The antibody Fv in this study covers a largely helical surface, where aromatic side chains lie among polar and charged ones, on a catabolite repression HPr-like phosphocarrier protein from Salipaludibacillus.

Target sequence: MEKKLMFCIPKGGFTVRESLEFVNFNSSFECEVSVVKNNRTINAKSILGTLSLLSTSKSGEELMIHLNGEDAEYASQQIARFIDKKITKANSKLDFSKPVESWL

Starting binder: VH: EVQLVESGGGLVQPGGSLRLSCAASGFTFSDYEMNWVRQAPGKGLEWVANISRSGEYIYYVDSVRGRFTISRDNAKNSLYLQMNSLRAEDTAVYYCAREADDENGYYSPYFDYWGQGTLVTVSS VL: DIQMTQSPSTLSASVGDRVTITCRASQSISTKLAWYQQKPRKAPKLLIYKASSLQSGVPSRFSGSGSGTEFTLTISSLQPDDFATYYCQQYYIYPLTFGGGTKVEIK

The two are predicted to dock like this:
Amino acid sequence: MEKKLMFCIPKGGFTVRESLEFVNFNSSFECEVSVVKNNRTINAKSILGTLSLLSTSKSGEELMIHLNGEDAEYASQQIARFIDKKITKANSKLDFSKPVESWL
Amino acid sequence: EVQLVESGGGLVQPGGSLRLSCAASGFTFSDYEMNWVRQAPGKGLEWVANISRSGEYIYYVDSVRGRFTISRDNAKNSLYLQMNSLRAEDTAVYYCAREADDENGYYSPYFDYWGQGTLVTVSS
Amino acid sequence: DIQMTQSPSTLSASVGDRVTITCRASQSISTKLAWYQQKPRKAPKLLIYKASSLQSGVPSRFSGSGSGTEFTLTISSLQPDDFATYYCQQYYIYPLTFGGGTKVEIK
């Protein structure tokens, strides 16, 4: 089973720790997990490859995640939520025009 | 106390439109994925749509895709369902439902809090 | 899509009876199953998540079991408050799907 997931690099990018968390999360799935950027394809379960790709990715760039395997549908939905949680955290930290009290 | 209050239901003709709203309080709205679930009179529950925390990831049941649009405004603690091209089979009570938090890092979309529901009737 | 088949559709029981409701998934969903109780003209209420975990505030007479494709909800000693309709729901993958419901009625 093949699945594709698109996302944009959030403001602030991925830290080294966040990139490692991403690799560890991807490694929990049986399917192959790859990240595609500008015709380059990197094994998203590889620490060095993923760190290199994410460290050179600018905020707002689109990346594609390819999944291939029996759990690809499950993994795609799980990875989307992992990324969404990162986006939500980045937006909260980068919106300096809104005081914390306005969020209550 | 977690509260979810739906509004915007009513009687509408086939082909018409309605917009449902859900006002959330008692929790940090932006930390939760939100869902619409409907129930036709005398029938079972049917999941309709999900929206992620940021609003970036959205899923629909096939019968409403292209006609319904789920959205959220995290600044207003509000969830919305825009319903266009309504059909008789869309007649139901529509519930706003909060997705529970994740389980050990895995997202598990079961619904720990529900609103009271708002009735949508699509009739000639 | 994962189809959820719930049985029986209707069940008659007396106060004090042990009640068992079953739910079958068309493919494995691991333990990603929830149970809800719904009373007439009310919203559903979460009872069980992760197949067997009891939601806070739910009486201990409710229990859940199963994994993979076969799941049960058990009420060990039926109380008057338990006459309601019960739904299972898989949350393994979207689209999320519910069972058809089991109405528990007074015998």
């Amino acid at each position: 089973m093949e699945k594709k997931l698109m996302f944009c690099i959030p403001k602030g990018g991925f830290t080294v720790r966040e990139s490692l968390e991403f690799v560890n999360f991807n490694s929990s799935f049986e399917c192959e997990v790859s990240v595609v950027k500008n015709n380059r394809t990197i094994n998203a379960k590889s620490i060095l490859g993923t760190l290199s790709l994410l460290s050179t990715s600018k905020s707002g760039e689109e990346l594609m995640i390819h999944l291939n395997g029996e759990d690809a549908e499950y993994a795609s939905q799980q990875i989307a939520r992992f990324i969404d949680k990162k986006i939500t955290k980045a937006n909260s930290k980068l919106d300096f025009s809104k005081p914390v009290e306005s969020w209550l | 106390e977690v509260q979810l209050v739906e509004s915007g239901g009513g009687l509408v003709q086939p082909g018409g439109s309605l917009r449902l709203s859900c006002a959330a309080s008692g929790f940090t709205f932006s930390d939760y994925e939100m869902n619409w679930v409907r129930q036709a009179p005398g029938k079972g529950l049917e999941w309709v749509a999900n929206i992620s925390r940021s609003g970036e990831y959205i899923y629909y049941v096939d019968s409403v895709r292209g006609r319904f649009t789920i959205s959220r405004d995290n600044a207003k603690n509000s969830l919305y369902l825009q319903m266009n091209s309504l059909r008789a089979e869309d007649t139901a009570v529509y519930y706003c439902a909060r997705e529970a938090d994740d389980e050990n890092g895995y997202y598990s979309p079961y619904f720990d809090y529900w609103g009271q529901g708002t009735l949508v009737t699509v009739s000639s | 899509d994962i189809q959820m088949t719930q049985s029986p559709s209707t069940l008659s029981a007396s106060v004090g009876d042990r009640v068992t409701i079953t739910c079958r998934a068309s493919q494995s969903i691991s333990t990603k199953l929830a149970w809800y109780q719904q009373k007439p003209r009310k919203a559903p209420k979460l009872l069980i998540y992760k197949a067997s975990s009891l939601q806070s505030g739910v009486p201990s007479r409710f229990s859940g079991s199963g994994s993979g494709t076969e799941f049960t909800l058990t009420i060990s000693s039926l109380q008057p408050d338990d006459f309601a309709t019960y739904y299972c729901q898989q949350y393994y993958i979207y689209p999320l799907t519910f069972g058809g419901g089991t109405k528990v009625e007074i015998k």

All structures and binding outcomes here are computed, with no affinity measurements behind them. Binder residues are marked HC (heavy chain) or LC (light chain) and numbered sequentially along each chain; unmarked residues belong to the target. Each variant is made from, and compared with, the working design, meaning the best one so far.

HC Tyr106 in CDR-H3 rests against Phe25, Ser28, Phe29 and Gln78, and hydrogen bonds to Ser28. What does HC Y106S do?

Prediction: Binding is expected to stay about level, and the tyrosine is retained. Serine only grazes Gln78, and LC Ile93 loses contact with Gln77. A new salt bridge from HC Asp101 to Lys85 may offset these losses.

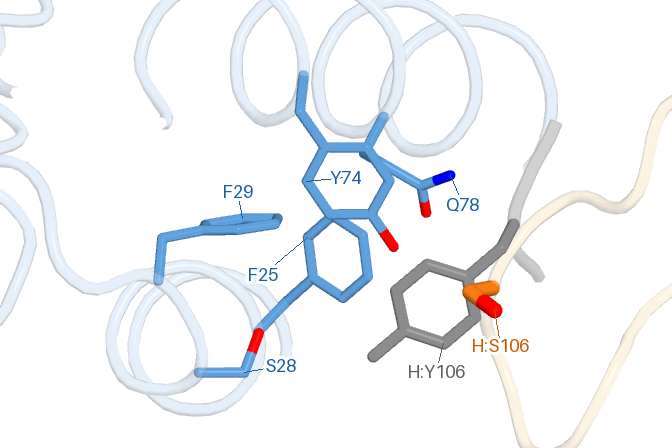
HC Y106S, with the old side chain gray, the new one orange, and target Phe25, Ser28, Phe29, Tyr74 and Gln78 blue. The close-ups each come from a single predicted structure, whose polar contacts are dashed; the text follows the consensus of the predictions, so the two can differ.

HC Ser108 in CDR-H3 has no lasting target contact, while LC Tyr92 in CDR-L3 lies against Tyr74. How do HC S108K and LC Y92H fare together?

Prediction: The pair is expected to hurt badly and is dropped. The model cannot place the binder reliably. Lysine might disturb the loop, or histidine might suit Tyr74 poorly, but their effects cannot be separated.

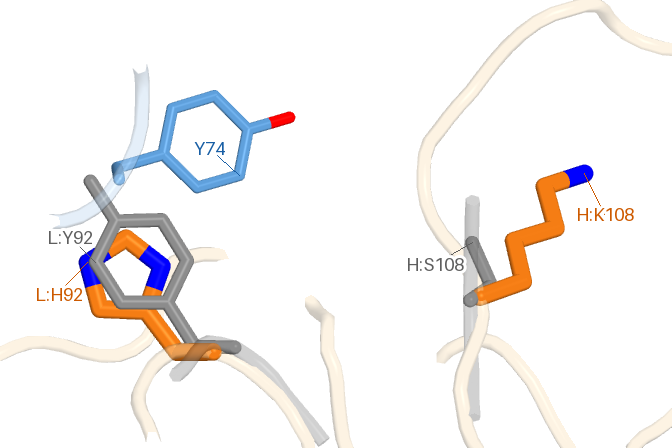
LC Y92H and HC S108K laid onto the earlier pose, with target Tyr74.

HC Asp102 in CDR-H3 forms a salt bridge with Lys85. What follows from HC D102S?

Prediction: Modelled binding hardly changes, so aspartate stays. Serine makes no stable contact, suggesting that this bridge adds little, as is common when water competes for the charges.

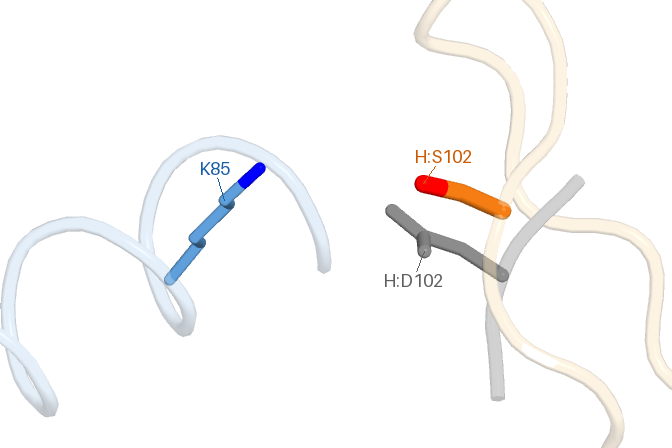
HC D102S with target Lys85.

LC Tyr94 in CDR-L3 touches Gln77 and hydrogen bonds to it through the backbone. What happens when LC Y94F removes the ring's hydroxyl?

Prediction: This is a predicted gain, and the variant becomes the working design. Phenylalanine keeps the same Gln77 interactions while the binder shifts position. The contacts do not explain the gain, though the site may prefer a less polar ring tip.

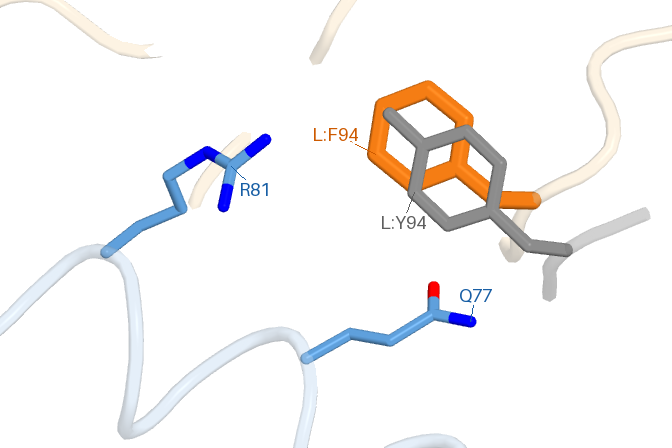
LC Y94F with target Gln77 and Arg81.

HC Asn50 in CDR-H2 has no consistent target partner, and HC Asp102 still pairs with Lys85. What comes of combining HC N50D and HC D102I?

Prediction: The model sees little difference, and neither is kept. The new aspartate brushes Arg81, isoleucine leans on Lys85, and LC Phe94 gains contact with Arg81. As with serine at HC position 102, the Lys85 salt bridge appears dispensable.

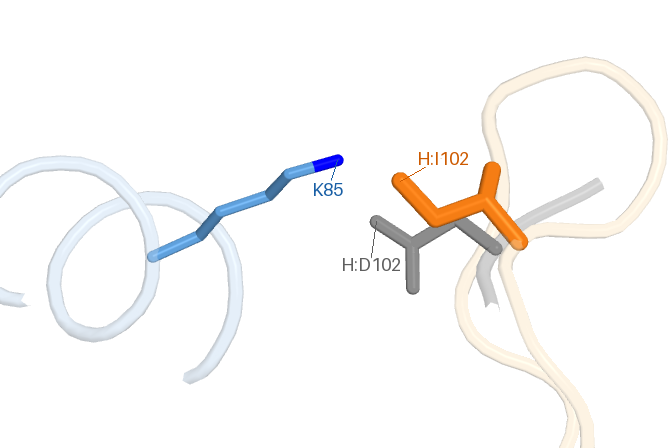
HC D102I with target Lys85.

HC Ser54 in CDR-H2 hydrogen bonds to Asp84 through backbone and side chain. HC Tyr107 in CDR-H3 lies against Gln78 and Arg81, with a backbone hydrogen bond to Gln78. What is the effect of HC S54E with HC Y107V?

Prediction: A large predicted loss rules out the pair. Glutamate touches Thr88 but gives up the Asp84 bonds, HC Ser52 no longer nestles against Asp84, and HC Glu56 now sits near that like charge. Valine retains the backbone bond and the Arg81 contact. Replacing a hydrogen bond donor with an acid beside Asp84 is a plausible cause, although losing the aromatic ring may contribute.

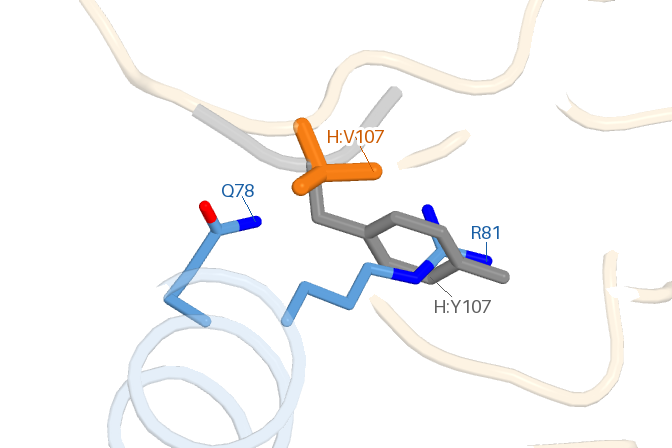
HC Y107V with target Gln78 and Arg81.

LC Ile29 in CDR-L1 makes no regular contact with the target. How does the binder respond to LC I29R?

Prediction: It is far less likely to bind, by the model, so isoleucine remains. No dependable bound arrangement emerges. This position usually anchors the loop in the antibody's hydrophobic core, where a charge would probably be disruptive.

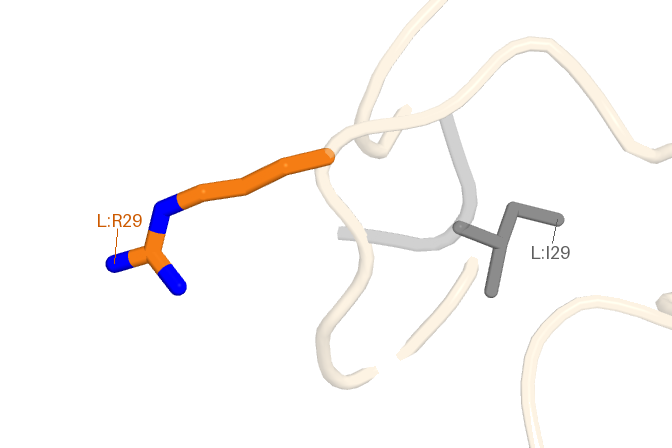
LC I29R laid onto the earlier pose, with no target residue near enough to draw.

HC Arg53 in CDR-H2 runs alongside Lys85, and its backbone hydrogen bonds to Asp84. What does HC R53G change?

Prediction: The substitution is predicted to diminish binding and is set aside. The backbone bond survives, but the Lys85 contact disappears, the binder shifts, and HC Tyr106 leaves Gln78. Glycine probably sacrifices useful packing and loosens the loop.

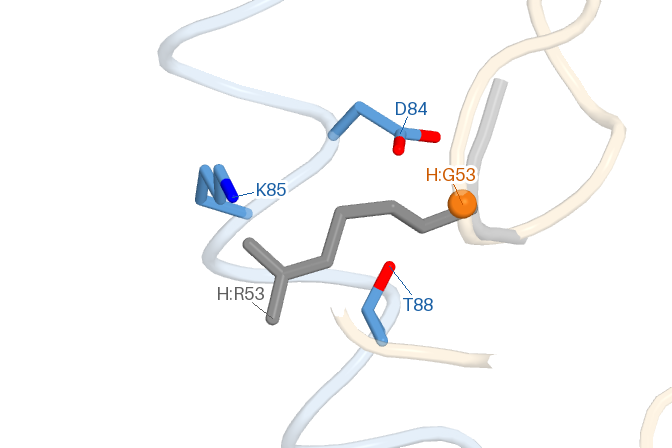
HC R53G with target Asp84, Lys85 and Thr88.

HC Glu33 in CDR-H1 sits against Arg81 in a salt bridge, and also lies near the like charge of Asp84. How does HC E33R fare?

Prediction: It is expected to hurt severely and is discarded. The model finds no convincing placement for the binder. A long cationic side chain facing Arg81 would likely bring repulsion and crowding.

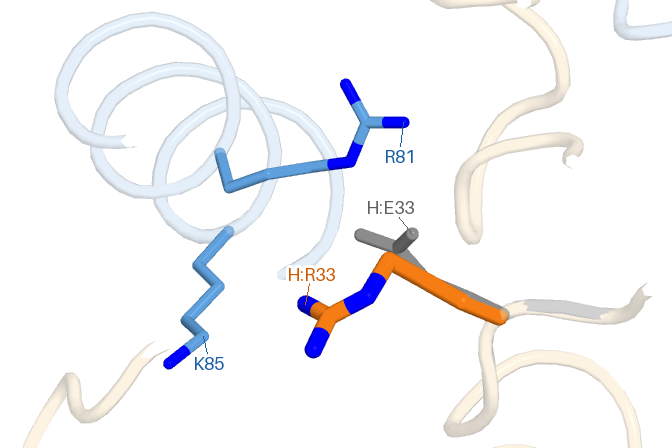
HC E33R laid onto the earlier pose, with target Arg81 and Lys85.

HC Tyr59 in CDR-H2 rests on Gln77. What results from HC Y59L?

Prediction: Expected binding is much the same, and the working design stands. Leucine just skims Arg81, and HC Ser52 loses its close fit against Asp84. The ring's contact with Gln77 seems to matter little.

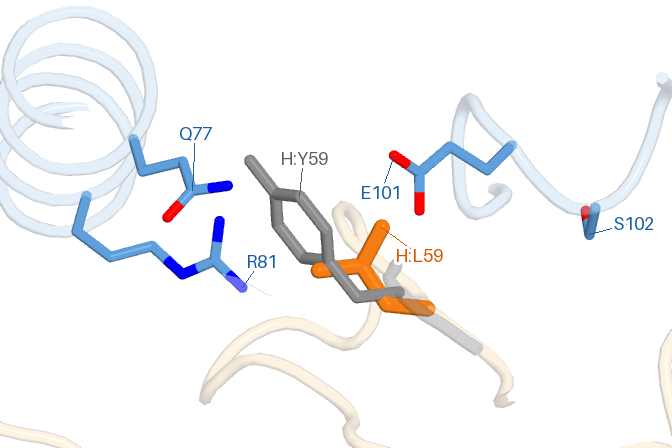
HC Y59L with target Gln77, Arg81, Glu101 and Ser102.

HC Glu56 in CDR-H2 only grazes Asp84. HC Tyr106 contacts Phe25, Phe29 and Gln78 and hydrogen bonds to Ser28. What do HC E56Y and HC Y106R do together?

Prediction: They are predicted to boost binding, and both enter the working design. HC Tyr56 reaches strand residues Phe7 and Cys8 and hydrogen bonds to Glu62. It also meets Phe96, Lys98 and Val100 near the target's C-terminus, with a hydrogen bond between its backbone and that of Val100. HC Arg106 keeps the Ser28 bond and Phe29 contact. HC Ser54 gains Ile87, while HC Tyr59 loses Gln77. Trading an acid near Asp84 for a broadly engaged ring is a likely explanation, but neither substitution is tested alone.

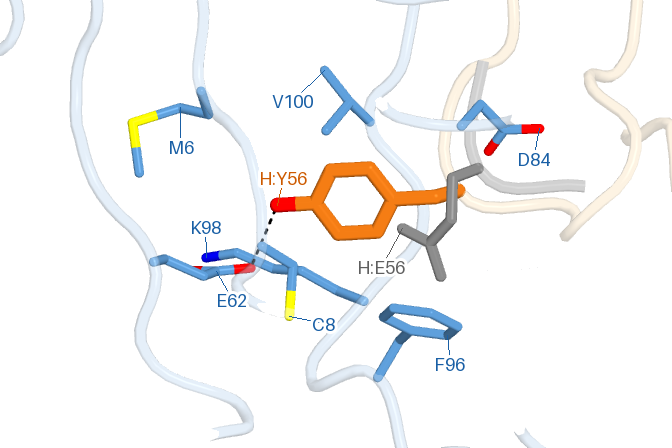
HC E56Y with target Met6, Cys8, Glu62, Asp84, Phe96, Lys98 and Val100.

LC Ser30 in CDR-L1 has no persistent target contact. What does LC S30Y bring?

Prediction: There is no clear predicted change, and serine stays. Tyrosine also finds no lasting partner, which may be why. The binder shifts, with HC Tyr56 exchanging Phe96 for Ala90 and a backbone bond to Leu94, and HC Tyr57 picking up Phe96.

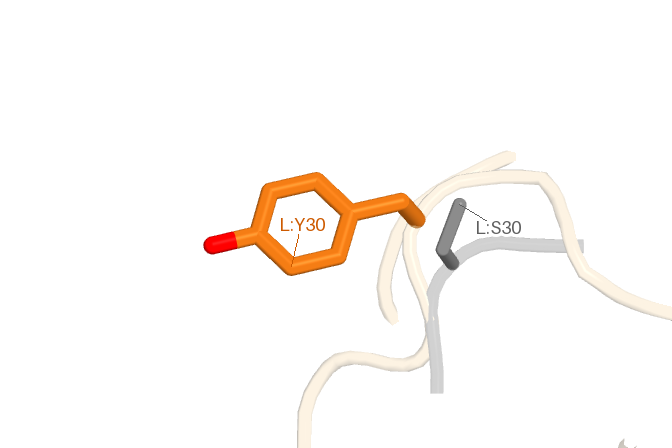
LC S30Y, with no target residue near enough to draw.

HC Glu33 still pairs with Arg81 while lying close to Asp84. What is the outcome of HC E33S?

Prediction: The variant is more likely to bind, by the model, and becomes the working design. Serine hydrogen bonds to Arg81, which gains a salt bridge with HC Asp102 and loses a hydrogen bond with HC Asn50. A small neutral residue may avoid both glutamate's repulsion of Asp84 and arginine's conflict with Arg81.

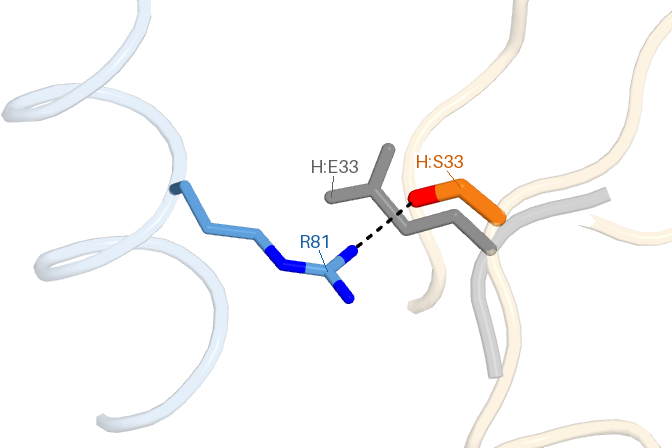
HC E33S with target Arg81.

LC Tyr92 lies against Tyr74. What happens with LC Y92W?

Prediction: Modelled binding holds about steady, so tyrosine is kept. Tryptophan meets the same Tyr74, and its larger ring apparently finds nothing more to use.

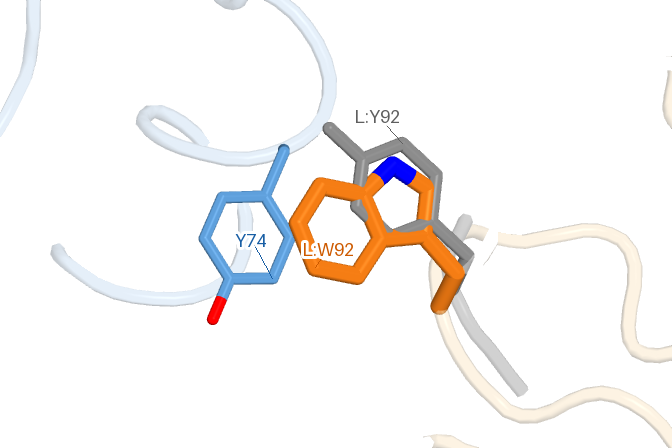
LC Y92W with target Tyr74.

LC Phe94 touches Gln77 and bonds to it through the backbone. With the heavy chain now altered, what does LC F94Y do?

Prediction: Restoring the hydroxyl is expected to hurt, and phenylalanine stays. Tyrosine keeps the Gln77 interactions and hydrogen bonds to Arg81, as HC Asn50 and HC Tyr107 now do too. However, Arg81 loses its salt bridge to HC Asp102, and the new bonds may not repay the cost of burying polar groups. Phenylalanine is also favored before that bridge appears, so its loss is unlikely to be the whole reason.

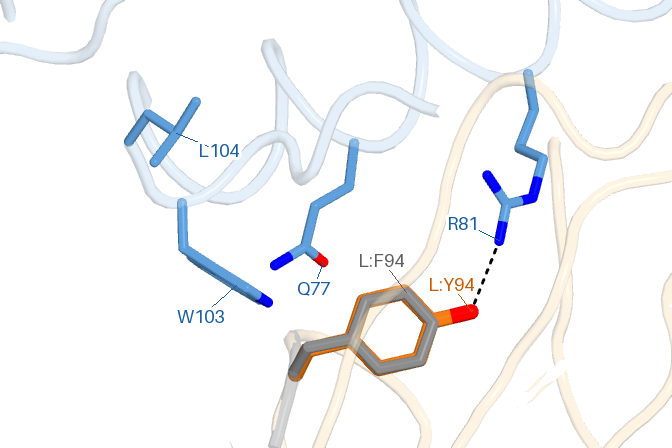
LC F94Y with target Gln77, Arg81, Trp103 and Leu104.

HC Tyr56 now contacts Phe7, Cys8 and Ile87 and hydrogen bonds to Glu62, while LC Phe94 engages Gln77. How do HC Y56N and LC F94S fare together?

Prediction: The result is a predicted loss, and neither is adopted. The binder shifts, asparagine meets Leu94 and Ser97 instead, and serine retains only the backbone bond to Gln77. HC Ser54 loses Ile87, HC Asp102 its bridge to Arg81, and HC Arg106 its Phe29 contact. Lost aromatic packing probably matters, though each ring's share is unknown.

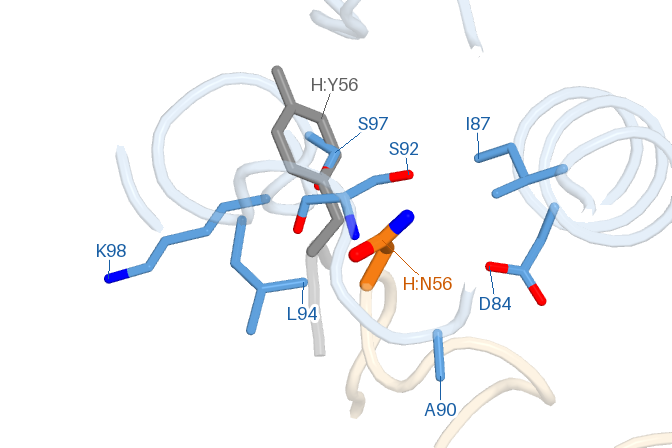
HC Y56N with nearby target residues including Asp84, Ile87, Leu94 and Ser97.

The best design overall carries HC E33S, HC E56Y, HC Y106R and LC Y94F. It shows a large predicted gain over the start, and its interface is modelled with confidence.

Final binder: VH: EVQLVESGGGLVQPGGSLRLSCAASGFTFSDYSMNWVRQAPGKGLEWVANISRSGYYIYYVDSVRGRFTISRDNAKNSLYLQMNSLRAEDTAVYYCAREADDENGRYSPYFDYWGQGTLVTVSS VL: DIQMTQSPSTLSASVGDRVTITCRASQSISTKLAWYQQKPRKAPKLLIYKASSLQSGVPSRFSGSGSGTEFTLTISSLQPDDFATYYCQQYYIFPLTFGGGTKVEIK

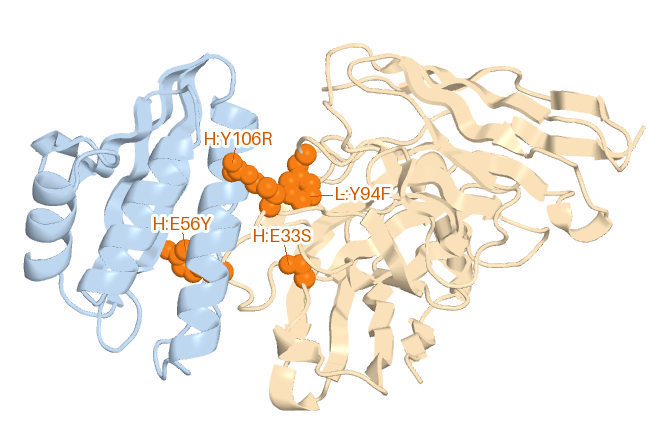
The whole final complex, with the target pale blue, the binder pale orange, and side chains that differ from the start as orange spheres.

The predictions favor a binder centered on the helical face bearing Gln77, Gln78, Arg81 and Asp84. Around Asp84 they favor small hydrogen bond donors, HC Ser52 and HC Ser54, with HC Arg53 supplying a backbone bond and a long side chain against Lys85. Arg81 is best served by small, neutral HC Ser33, with HC Asp102 providing the countercharge and HC Tyr107 lying alongside.

Aromatic residues surround this center. Phenylalanine is preferred to tyrosine at LC position 94 beside Gln77, and either tyrosine or tryptophan suits LC position 92 against Tyr74. HC Tyr56 and HC Tyr57 extend the interface onto the target's strands, although the predicted gain with HC Tyr56 is seen only alongside HC Arg106. HC positions 59 and 106 and LC position 30 tolerate the changes tried, as does HC position 102 before it pairs with Arg81.

The predictions argue against arginine at HC position 33 or LC position 29, and against glycine at HC position 53. From paired substitutions, and so less certainly, they also disfavor an added acid beside Asp84, HC Lys108 with LC His92, and small replacements for the rings at HC positions 56 and 107 and LC position 94.